The site on this target asks a binder to do two things at once. Much of it is greasy and flat, built from prolines, alanines, a tryptophan and a tyrosine, and that favors nonpolar and aromatic side chains. Set among these are acidic residues, an arginine and exposed backbone, which reward a well-placed charge or hydrogen bond. The target is an SOS response-associated peptidase family protein from Sphingomonadaceae, and the binder is a nanobody, which reaches its target mainly through three loops, CDR1 to CDR3. Every structure and every outcome described here was computed; nothing was measured at the bench, so whether any of these designs binds is unknown.

Target sequence: KPLYNLRSEGRRFGNSASGGRCLIPVDGFYEFTAPEPGQKRKTKWIFTPAADGALAGDYLCIAGVWRTHESVGEAFTMLTGTPGPDVAPYHSRQVVLLSRAHWADWIAGVVPSADLIAPTPAGSLVAARA

Starting nanobody: QVQLQESGGGLVQAGGSLRLSCAASGNTSSIYVMGWYRQAPGKEREFVAAINRDGITYYADSVKGRFTISRDNAKNTVYLQMNSLKPEDTAVYYCASNNGPYWGQGTQVTVSS

Structure prediction before any mutation:
Amino acid sequence: KPLYNLRSEGRRFGNSASGGRCLIPVDGFYEFTAPEPGQKRKTKWIFTPAADGALAGDYLCIAGVWRTHESVGEAFTMLTGTPGPDVAPYHSRQVVLLSRAHWADWIAGVVPSADLIAPTPAGSLVAARA
Amino acid sequence: QVQLQESGGGLVQAGGSLRLSCAASGNTSSIYVMGWYRQAPGKEREFVAAINRDGITYYADSVKGRFTISRDNAKNTVYLQMNSLKPEDTAVYYCASNNGPYWGQGTQVTVSS
């Protein structure tokens, strides 16, 4: 089943027998800005970890939730929230990214999700045309 | 490949003003966002201000109302007008394109009390 983004504001996310929290490892994520003058297609950007930032490393982890679906088995979705300074100039929403220090707390489900979900700190992401 | 050159830093008394410039050269057509970051000794680099190609601006809360970022696309130059400077604004200010990886060498701003 296609992946859908889920807005994280005002919601609680926990673990249960039929669903829970997950981490979605990615090399980067895409955002789109309005077409440049004379173009019809939106400009595509890839965001990747900055080498010296809070998310430094080989990959990023997006906060997600999973549950069992009758038609497809296990399925998951990515959470979104308020963009950090690196993303805000490109788009008004951002996938929720978690630093390595918070991965275990997210998966365990014992720390409230609102305490782990926050805008990505400045200097965490670099952007390039894709 | 983009080269960035900052200028305009210096020593100023609290309450004073400075204007920083960042000139871009090289593949400037690839630049969508130009921004300013700063780093004080012993602290992590922090975001100050950014402007996208459409002229939309973004500011850190600590500088809102005091700093103004602007862009001259014909000159591929971004400016940071810093008013009402405080000692806590003392830092090396860096210009970046598209959040990096291209950064300038930095320009020192020192605000004395």
């Amino acid at each position: 089943k296609p992946l859908y983004n889920l807005r994280s504001e005002g919601r609680r996310f926990g673990n249960s027998a039929s669903g829970g929290r997950c981490l979605i490892p990615v090399d980067g994520f895409y955002e789109f800005t309005a077409p440049e003058p004379g173009q019809k297609r939106k400009t595509k950007w890839i965001f990747t970890p900055a080498a010296d930032g809070a998310l430094a490393g080989d990959y990023l982890c997006i906060a997600g939730v999973w549950r069992t679906h009758e038609s497809v088995g296990e399925a998951f979705t990515m959470l979104t929230g308020t963009p950090g300074p690196d993303v805000a100039p490109y788009h008004s929403r951002q996938v929720v990214l978690l630093s390595r220090a918070h991965w275990a707390d997210w998966i365990a489900g014992v720390v409230p999700s609102a305490d782990l979900i926050a805008p990505t700190p400045a200097g965490s992401l670099v952007a390039a045309r894709a | 490949q983009v080269q960035l050159q900052e200028s305009g830093g210096g020593l100023v008394q609290a309450g004073g003003s400075l204007r920083l410039s960042c000139a871009a050269s090289g593949n400037t057509s690839s630049i969508y966002v130009m921004g300013w970051y700063r780093q004080a000794p012993g602290k992590e680099r922090e975001f100050v201000a950014a402007i996208n190609r459409d002229g939309i601006t973004y500011y850190a809360d600590s500088v809102k109302g005091r700093f103004t970022i602007s862009r001259d696309n014909a000159k591929n130059t971004v400016y940071l007008q810093m008013n009402s400077l405080k000692p806590e604004d003392t830092a090396v200010y860096y210009c970046a394109s598209n959040n990096g990886p291209y950064w300038g060498q930095g320009t020192q701003v020192t605000v004395s009390s």

Residues are numbered sequentially along each chain. The starting nanobody had no reliably predicted placement on the target, so its contacts could not be read.

The first candidate carried S30L/R53L, one edit in CDR1 and one in CDR2. Neither Ser30 nor Arg53 had a readable contact beforehand. The predicted effect was negative, and the starting design stayed the best design so far. No dependable placement emerged for either leucine, so the contacts don't explain the result. The edits did trade a polar and a charged side chain for two greasy ones, which may not have suited a site with charges of its own.

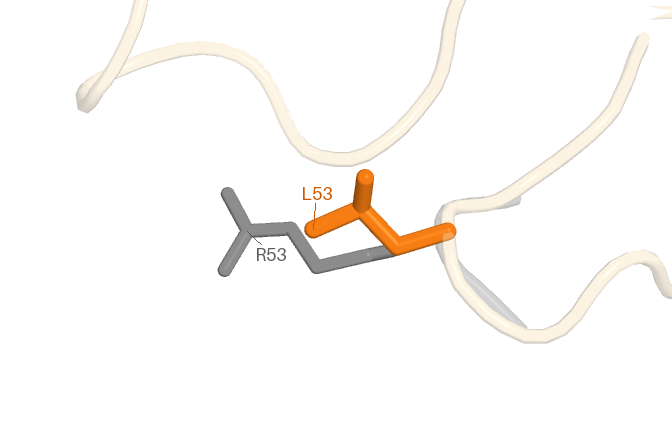
R53L in CDR2, with the old side chain in gray and the new one in orange; target residues would be blue, but none was close enough to be drawn. Each close-up shows one of several predicted models, with close polar atoms joined by dashes; some don't hold up in repeat predictions, and the text doesn't count them.

The next candidate, again built on the starting design, was S30N/Y58I, in CDR1 and CDR2. The old Ser30 and Tyr58 had no readable contacts either. Computed binding went up by a large margin, and both edits were carried forward. Asn30 now packed against the target's Arg129, while Ile58 sat against Pro85, Ala88 and Pro89. A compact nonpolar side chain probably suits that proline- and alanine-rich patch, though the two edits were not separated.

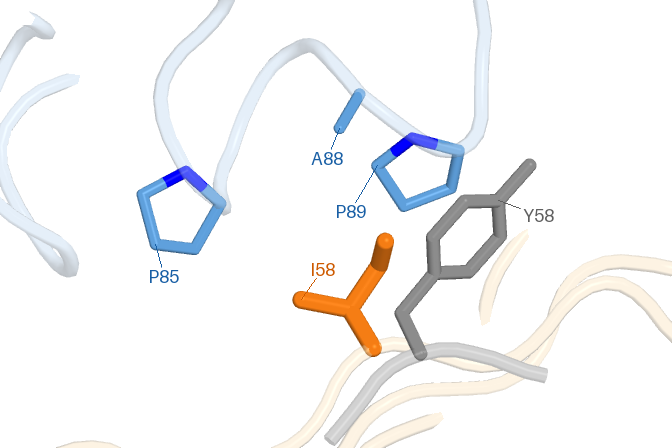
Y58I beside the target's Pro85, Ala88 and Pro89.

S29A/P101W followed, in CDR1 and CDR3. Ser29 had made only slight contact with the target's Arg129, and Pro101 only slight contact with its Val126. This candidate came out far ahead in the prediction and became the best design so far. Ala29 made a hydrogen bond to Arg129 through its own backbone, and Trp101 covered the target's Val126, Ala127 and Ala128. The binder's Phe47 lost its packing on Pro85, and Ile58 its packing on Ala88. The large aromatic surface of tryptophan likely helped on this nonpolar strand, but the share of each edit is unknown.

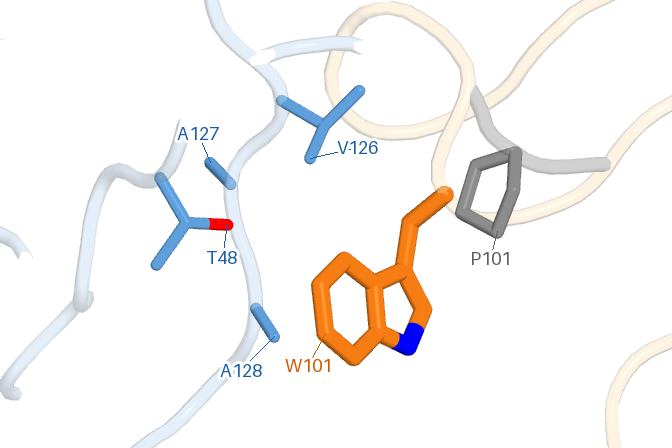
P101W with the target's Thr48, Val126, Ala127 and Ala128.

Y32R/G100M changed CDR1 and CDR3. Tyr32 had packed against the target's Thr33, Trp45 and Tyr90, and Gly100 had lightly touched its Val126. The pair was predicted to destabilize the complex severely, and it was dropped. Neither new residue had a dependable placement. One plausible reason is that a charged arginine was a poor substitute for an aromatic ring between the target's own aromatic residues.

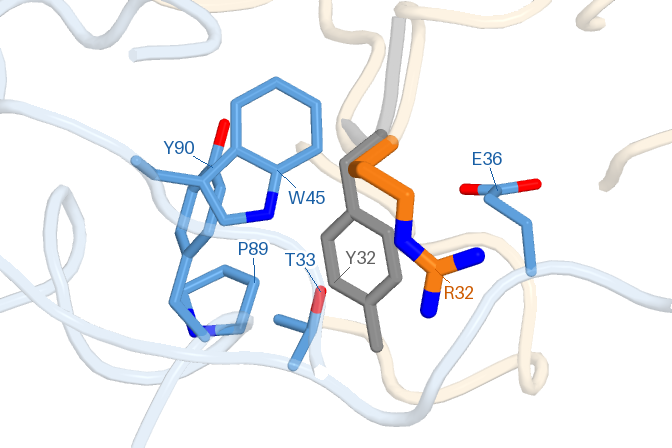
Y32R laid onto the earlier design's pose, with the target's Thr33, Glu36, Trp45, Pro89 and Tyr90.

N52V/G100V paired CDR2 with CDR3. The side chain of Asn52 had hydrogen-bonded to the backbone of the target's Pro89, and Gly100 again had only its light touch on Val126. Predicted affinity fell sharply, so the best design so far was unchanged. No trustworthy contacts remained at either position. Valine's side chain cannot form hydrogen bonds, which probably cost the link to Pro89; the glycine edit may also have contributed.

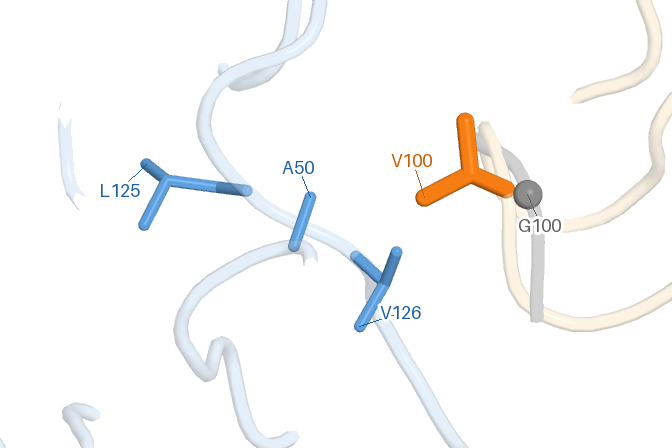
G100V laid onto the earlier design's pose, with the target's Ala50, Leu125 and Val126.

V33I/I58V altered CDR1 and CDR2 by a single methylene each, one side chain growing and the other shrinking. Val33 had packed on the target's Pro89 and Tyr90, and Ile58 on its Pro85 and Pro89. Despite the modest chemistry, the candidate came out far behind in the prediction and was not kept. The placement of both residues became uncertain. The fit here may be sensitive to side-chain size, but the pair does not show which change mattered more.

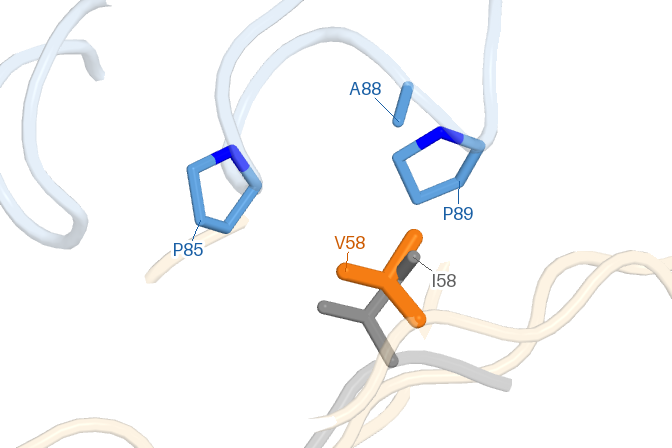
I58V near the target's Pro85, Ala88 and Pro89.

N52R/G100S returned to CDR2 and CDR3. Asn52 still held its side-chain hydrogen bond to the Pro89 backbone, and Gly100 still brushed Val126. The predicted effect was strongly negative, and neither edit went forward. Yet Arg52 kept the hydrogen bond and also packed on Pro89, while Ser100 kept the light touch. The whole pose had shifted: the binder's Arg45 lost a salt bridge with the target's Asp52, and Phe47 lost its packing on Ala122, although Tyr32 gained contact with Glu36. The bulk of arginine may have forced that shift.

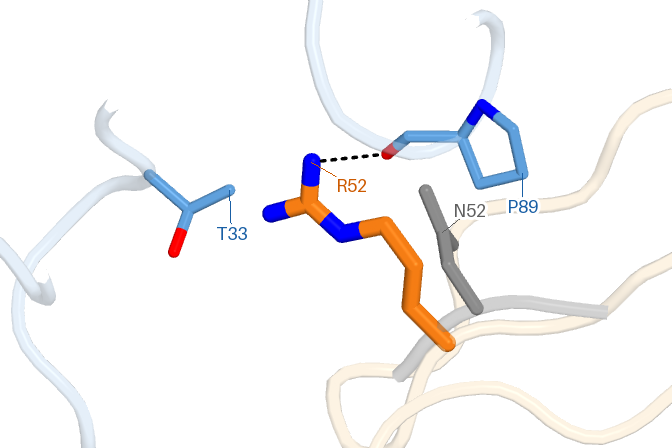
N52R with the target's Thr33 and Pro89.

T28I/N99P placed one edit in CDR1 and one in CDR3. Thr28 had no lasting contact with the target. Asn99 packed on the target's Asp86 and used its side chain to hydrogen-bond to the backbone of Asp86 and Leu125. The candidate was predicted to stabilize the complex, a clear gain though not a dramatic one, and both edits were kept. Ile28 still made no lasting contact, while Pro99 packed on Trp45. The pose moved: Asn30 now hydrogen-bonded to Arg129 through both backbone and side chain, and Phe47 regained Pro85, whereas the Ala29 bond to Arg129 and the Arg45 salt bridge with Asp52 were lost. Nonpolar proline against tryptophan is a sensible match, and may have offset the lost polar contacts.

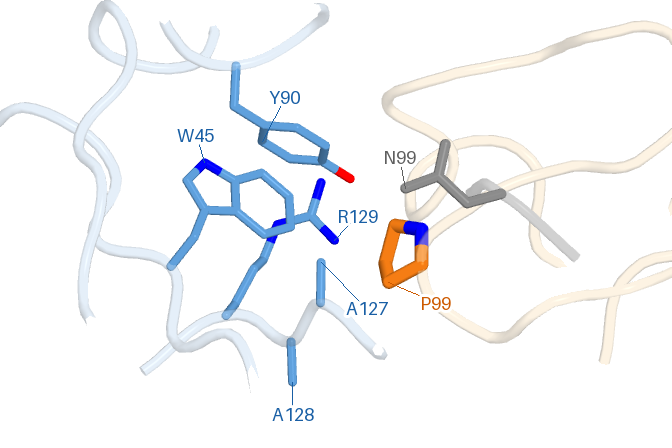
N99P, with the old binder laid onto the new pose, beside the target's Trp45, Tyr90, Ala127, Ala128 and Arg129.

Y32H/W101E changed an aromatic residue in CDR1 and another in CDR3. Tyr32 packed on the target's Thr33, Trp45 and Tyr90. In the shifted pose, Trp101 packed on Asp86 and Gly123 and hydrogen-bonded through its side chain to the Leu125 backbone. Computed binding went down steeply, and the best design so far stood. Neither replacement could be placed with confidence. Glutamate near the acidic Asp86 would likely meet repulsion, although the loss of tyrosine may have counted too.

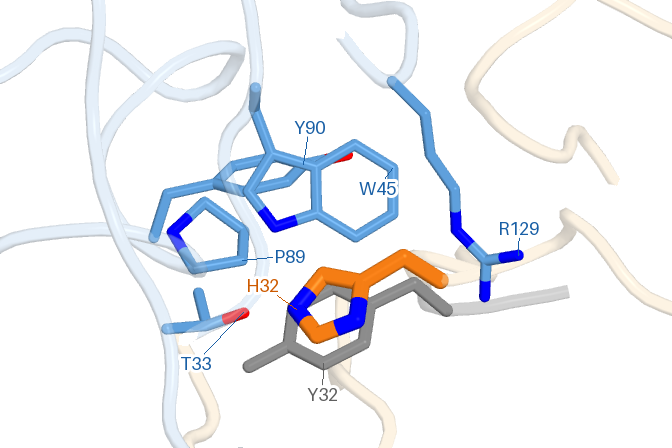
Y32H with the target's Thr33, Trp45, Pro89, Tyr90 and Arg129.

Y32T/P99R again joined CDR1 to CDR3. Tyr32 held the same three target residues, and Pro99 packed on Trp45. The candidate fell far behind in the prediction and was set aside. No reliable contact could be assigned to Thr32 or Arg99. Threonine is small and has no ring, so it probably could not replace tyrosine's broad contact; the added charge at position 99 remains a second possible cause.

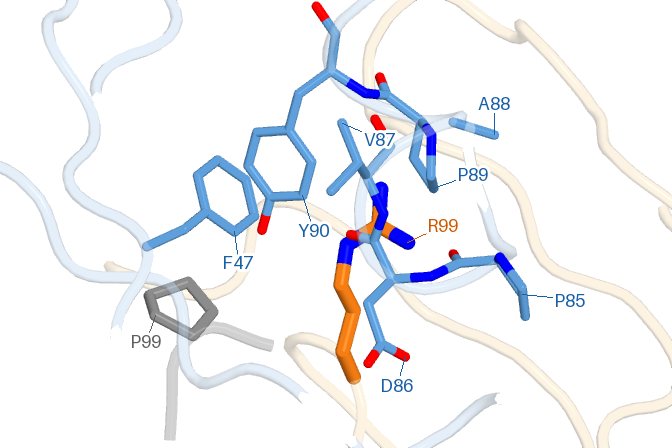
P99R laid onto the earlier design's pose, with the target's Phe47, Pro85, Asp86, Val87, Ala88, Pro89 and Tyr90.

R53Y/W101T covered CDR2 and CDR3. Arg53 had formed a salt bridge with the target's Glu36, and Trp101 had its contacts with Asp86, Gly123 and Leu125. The pair was predicted to destabilize the complex by a wide margin, so it was not adopted. Tyr53 packed on Pro37 instead, and Thr101 only grazed Val126. The lost charge pairing and the much smaller side chain in CDR3 are both likely contributors.

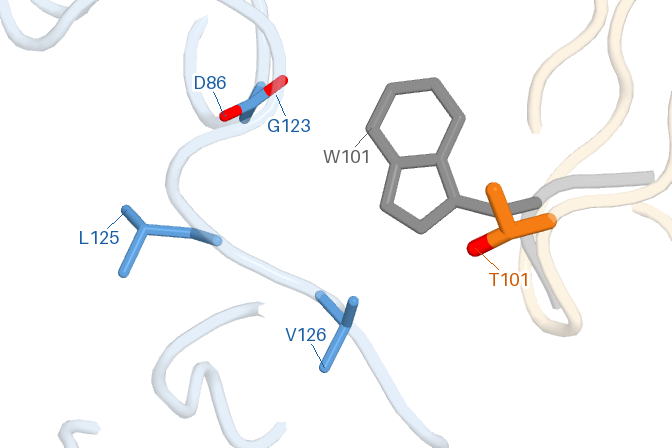
W101T with the target's Asp86, Gly123, Leu125 and Val126.

N30S/G100R came next, in CDR1 and CDR3. Asn30 hydrogen-bonded to Arg129 through both its backbone and its side chain, and Gly100 lightly touched Ala127. Predicted affinity dropped heavily, leaving the best design so far in place. The model gave neither new residue a firm position. Replacing glycine with a long, charged arginine may have crowded the loop, but the contacts cannot separate that from the change at position 30.

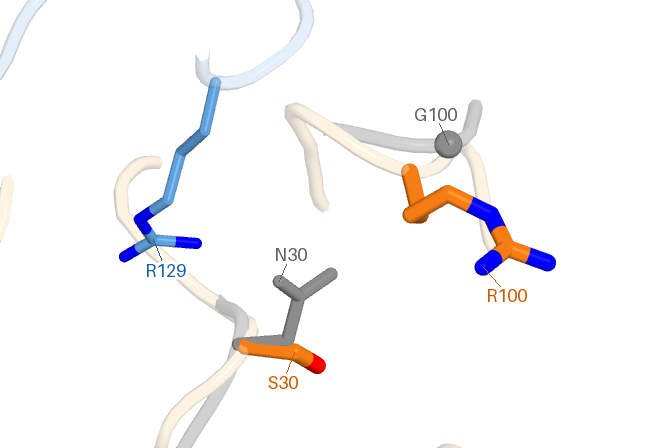
N30S/G100R with the target's Arg129.

I58V/P99W touched CDR2 and CDR3. Ile58 packed on the target's Ala88 and Pro89, and Pro99 on its Trp45. The predicted effect was negative, and by a large amount, so both residues stayed as they were. Neither Val58 nor Trp99 had a dependable placement. Tryptophan is far bulkier than proline and may not have fitted, even with an aromatic residue opposite.

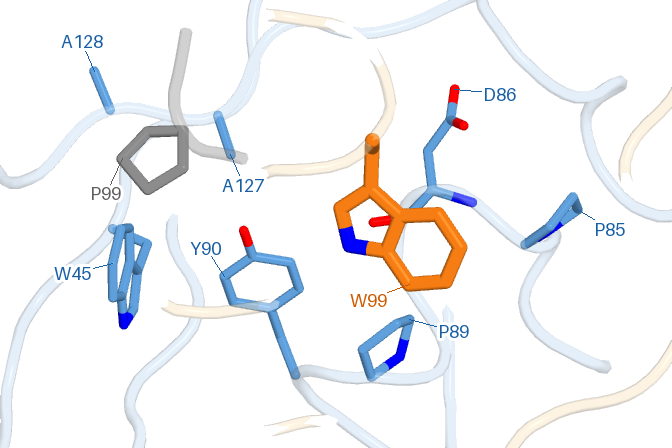
P99W laid onto the earlier design's pose, with the target's Trp45, Pro85, Asp86, Pro89, Tyr90, Ala127 and Ala128.

N30S/W101A revisited CDR1 and CDR3. Asn30 had its two kinds of hydrogen bond to Arg129, and Trp101 its packing on Asp86 and Gly123 plus the bond to the Leu125 backbone. Computed binding fell a long way, and the candidate was discarded. Ser30 kept the backbone hydrogen bond but not the side-chain one, and Ala101 had no lasting contact. Alanine has neither the surface nor the polar group to do tryptophan's work, which probably explains part of the loss.

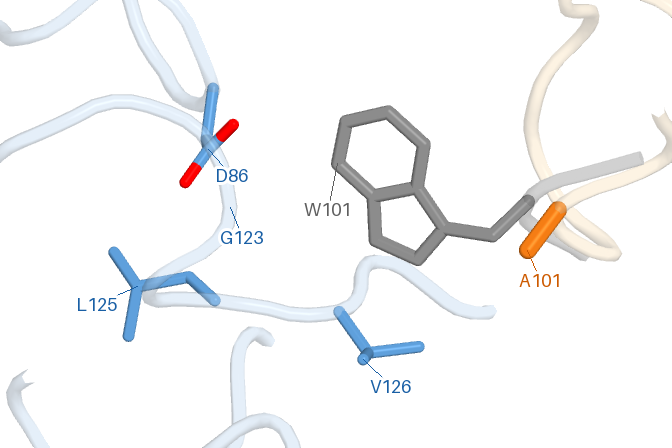
W101A with the target's Asp86, Gly123, Leu125 and Val126.

N30Y/V33W put two large aromatic residues into CDR1. Asn30 bonded to Arg129 as before, and Val33 packed on Pro89 and Tyr90. The candidate was predicted to be much the weaker binder, and neither edit was retained. Both new side chains lacked a trustworthy position. Added bulk in a closely packed loop is the likely difficulty, with no way to divide the blame.

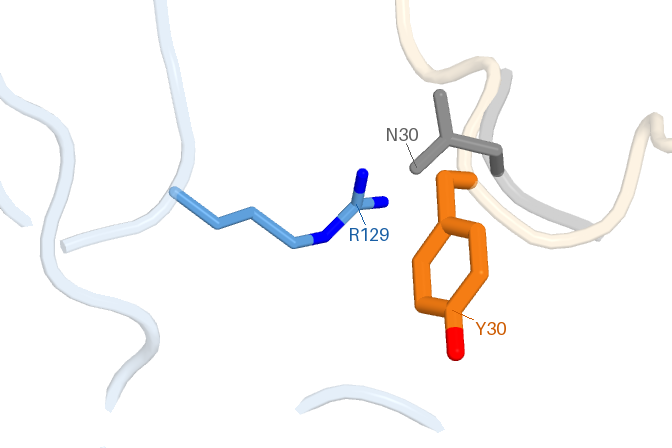
N30Y laid onto the earlier design's pose, with the target's Arg129.

R53K/D54W changed neighbors in CDR2. Arg53 held its salt bridge with Glu36, and Asp54 made slight contact with Ala34. The pair came out far behind in the prediction, and the best design so far was kept. That was not for want of local contacts: Lys53 preserved the salt bridge and packed on Glu36, and Trp54 packed on Ala34 and Pro37. Trp101, however, lost its packing on Gly123. These contacts alone do not account for so large a drop.

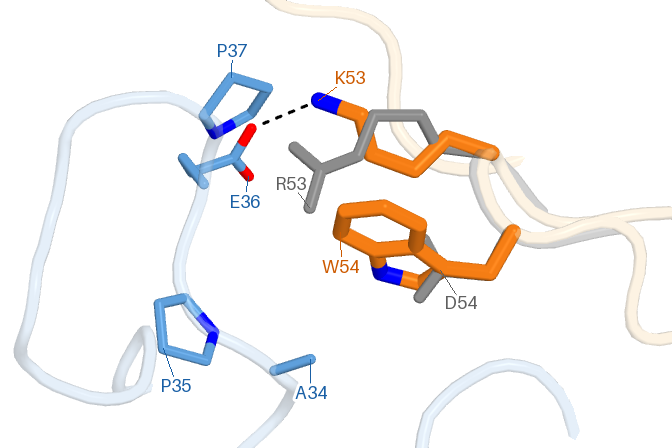
R53K/D54W with the target's Ala34, Pro35, Glu36 and Pro37.

I58R/N98K brought positive charge into CDR2 and CDR3. Ile58 packed on Ala88 and Pro89, and Asn98 slightly touched Tyr90. The complex was predicted to be strongly destabilized, and the edits were rejected. Neither new residue was placed reliably. A charged arginine was probably a poor match for the nonpolar patch under position 58, while the part played by Lys98 is unclear.

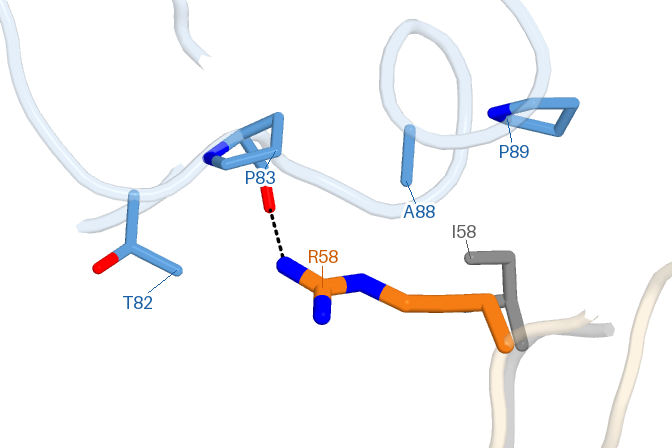
I58R with the target's Thr82, Pro83, Ala88 and Pro89.

The best design overall was therefore the one that combined S30N/Y58I, S29A/P101W and T28I/N99P. It was predicted to bind far better than the starting nanobody, with a confidently modelled interface.

Best design overall: QVQLQESGGGLVQAGGSLRLSCAASGNIANIYVMGWYRQAPGKEREFVAAINRDGITIYADSVKGRFTISRDNAKNTVYLQMNSLKPEDTAVYYCASNPGWYWGQGTQVTVSS

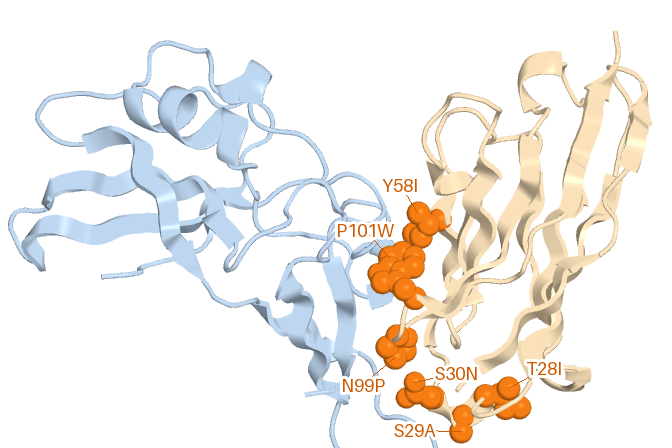
The whole final complex, with the target in pale blue, the binder in pale orange and the side chains that differ from the start as orange spheres.

The predictions favor a binder that covers the greasy surface and makes a few specific polar contacts. In CDR1, they favor tyrosine at 32, against Thr33, Trp45 and Tyr90; arginine, histidine and threonine all accompanied large losses. Valine at 33 suits Pro89 and Tyr90, and neither isoleucine nor tryptophan improved on it. Asparagine at 30 reaches Arg129 through backbone and side chain, and serine, which kept only the backbone bond in one candidate, looked like a weaker choice.

In CDR2, a medium-sized nonpolar side chain is favored at 58, where isoleucine meets Ala88 and Pro89. Asparagine at 52 bonds to the Pro89 backbone, but arginine kept that bond and still fared badly, so the bond alone is not enough. A positive charge at 53 pairs with Glu36; lysine kept the pairing too, but was tested only beside D54W.

In CDR3, tryptophan at 101 combines broad packing on Asp86 and Gly123 with a hydrogen bond to the Leu125 backbone, and glutamate, threonine and alanine all came with heavy predicted losses. Compact proline at 99 suits Trp45 better than arginine or tryptophan appeared to. Glycine at 100 is best left alone, since every replacement coincided with a sharp drop. In the framework, Phe47 adds nonpolar contact with Pro85.

What to avoid, on these predictions, is charge on the greasy patches, extra bulk in closely packed loops, and the loss of the large aromatic residues. Because every candidate changed two positions together, these are leanings for each position rather than proven rules.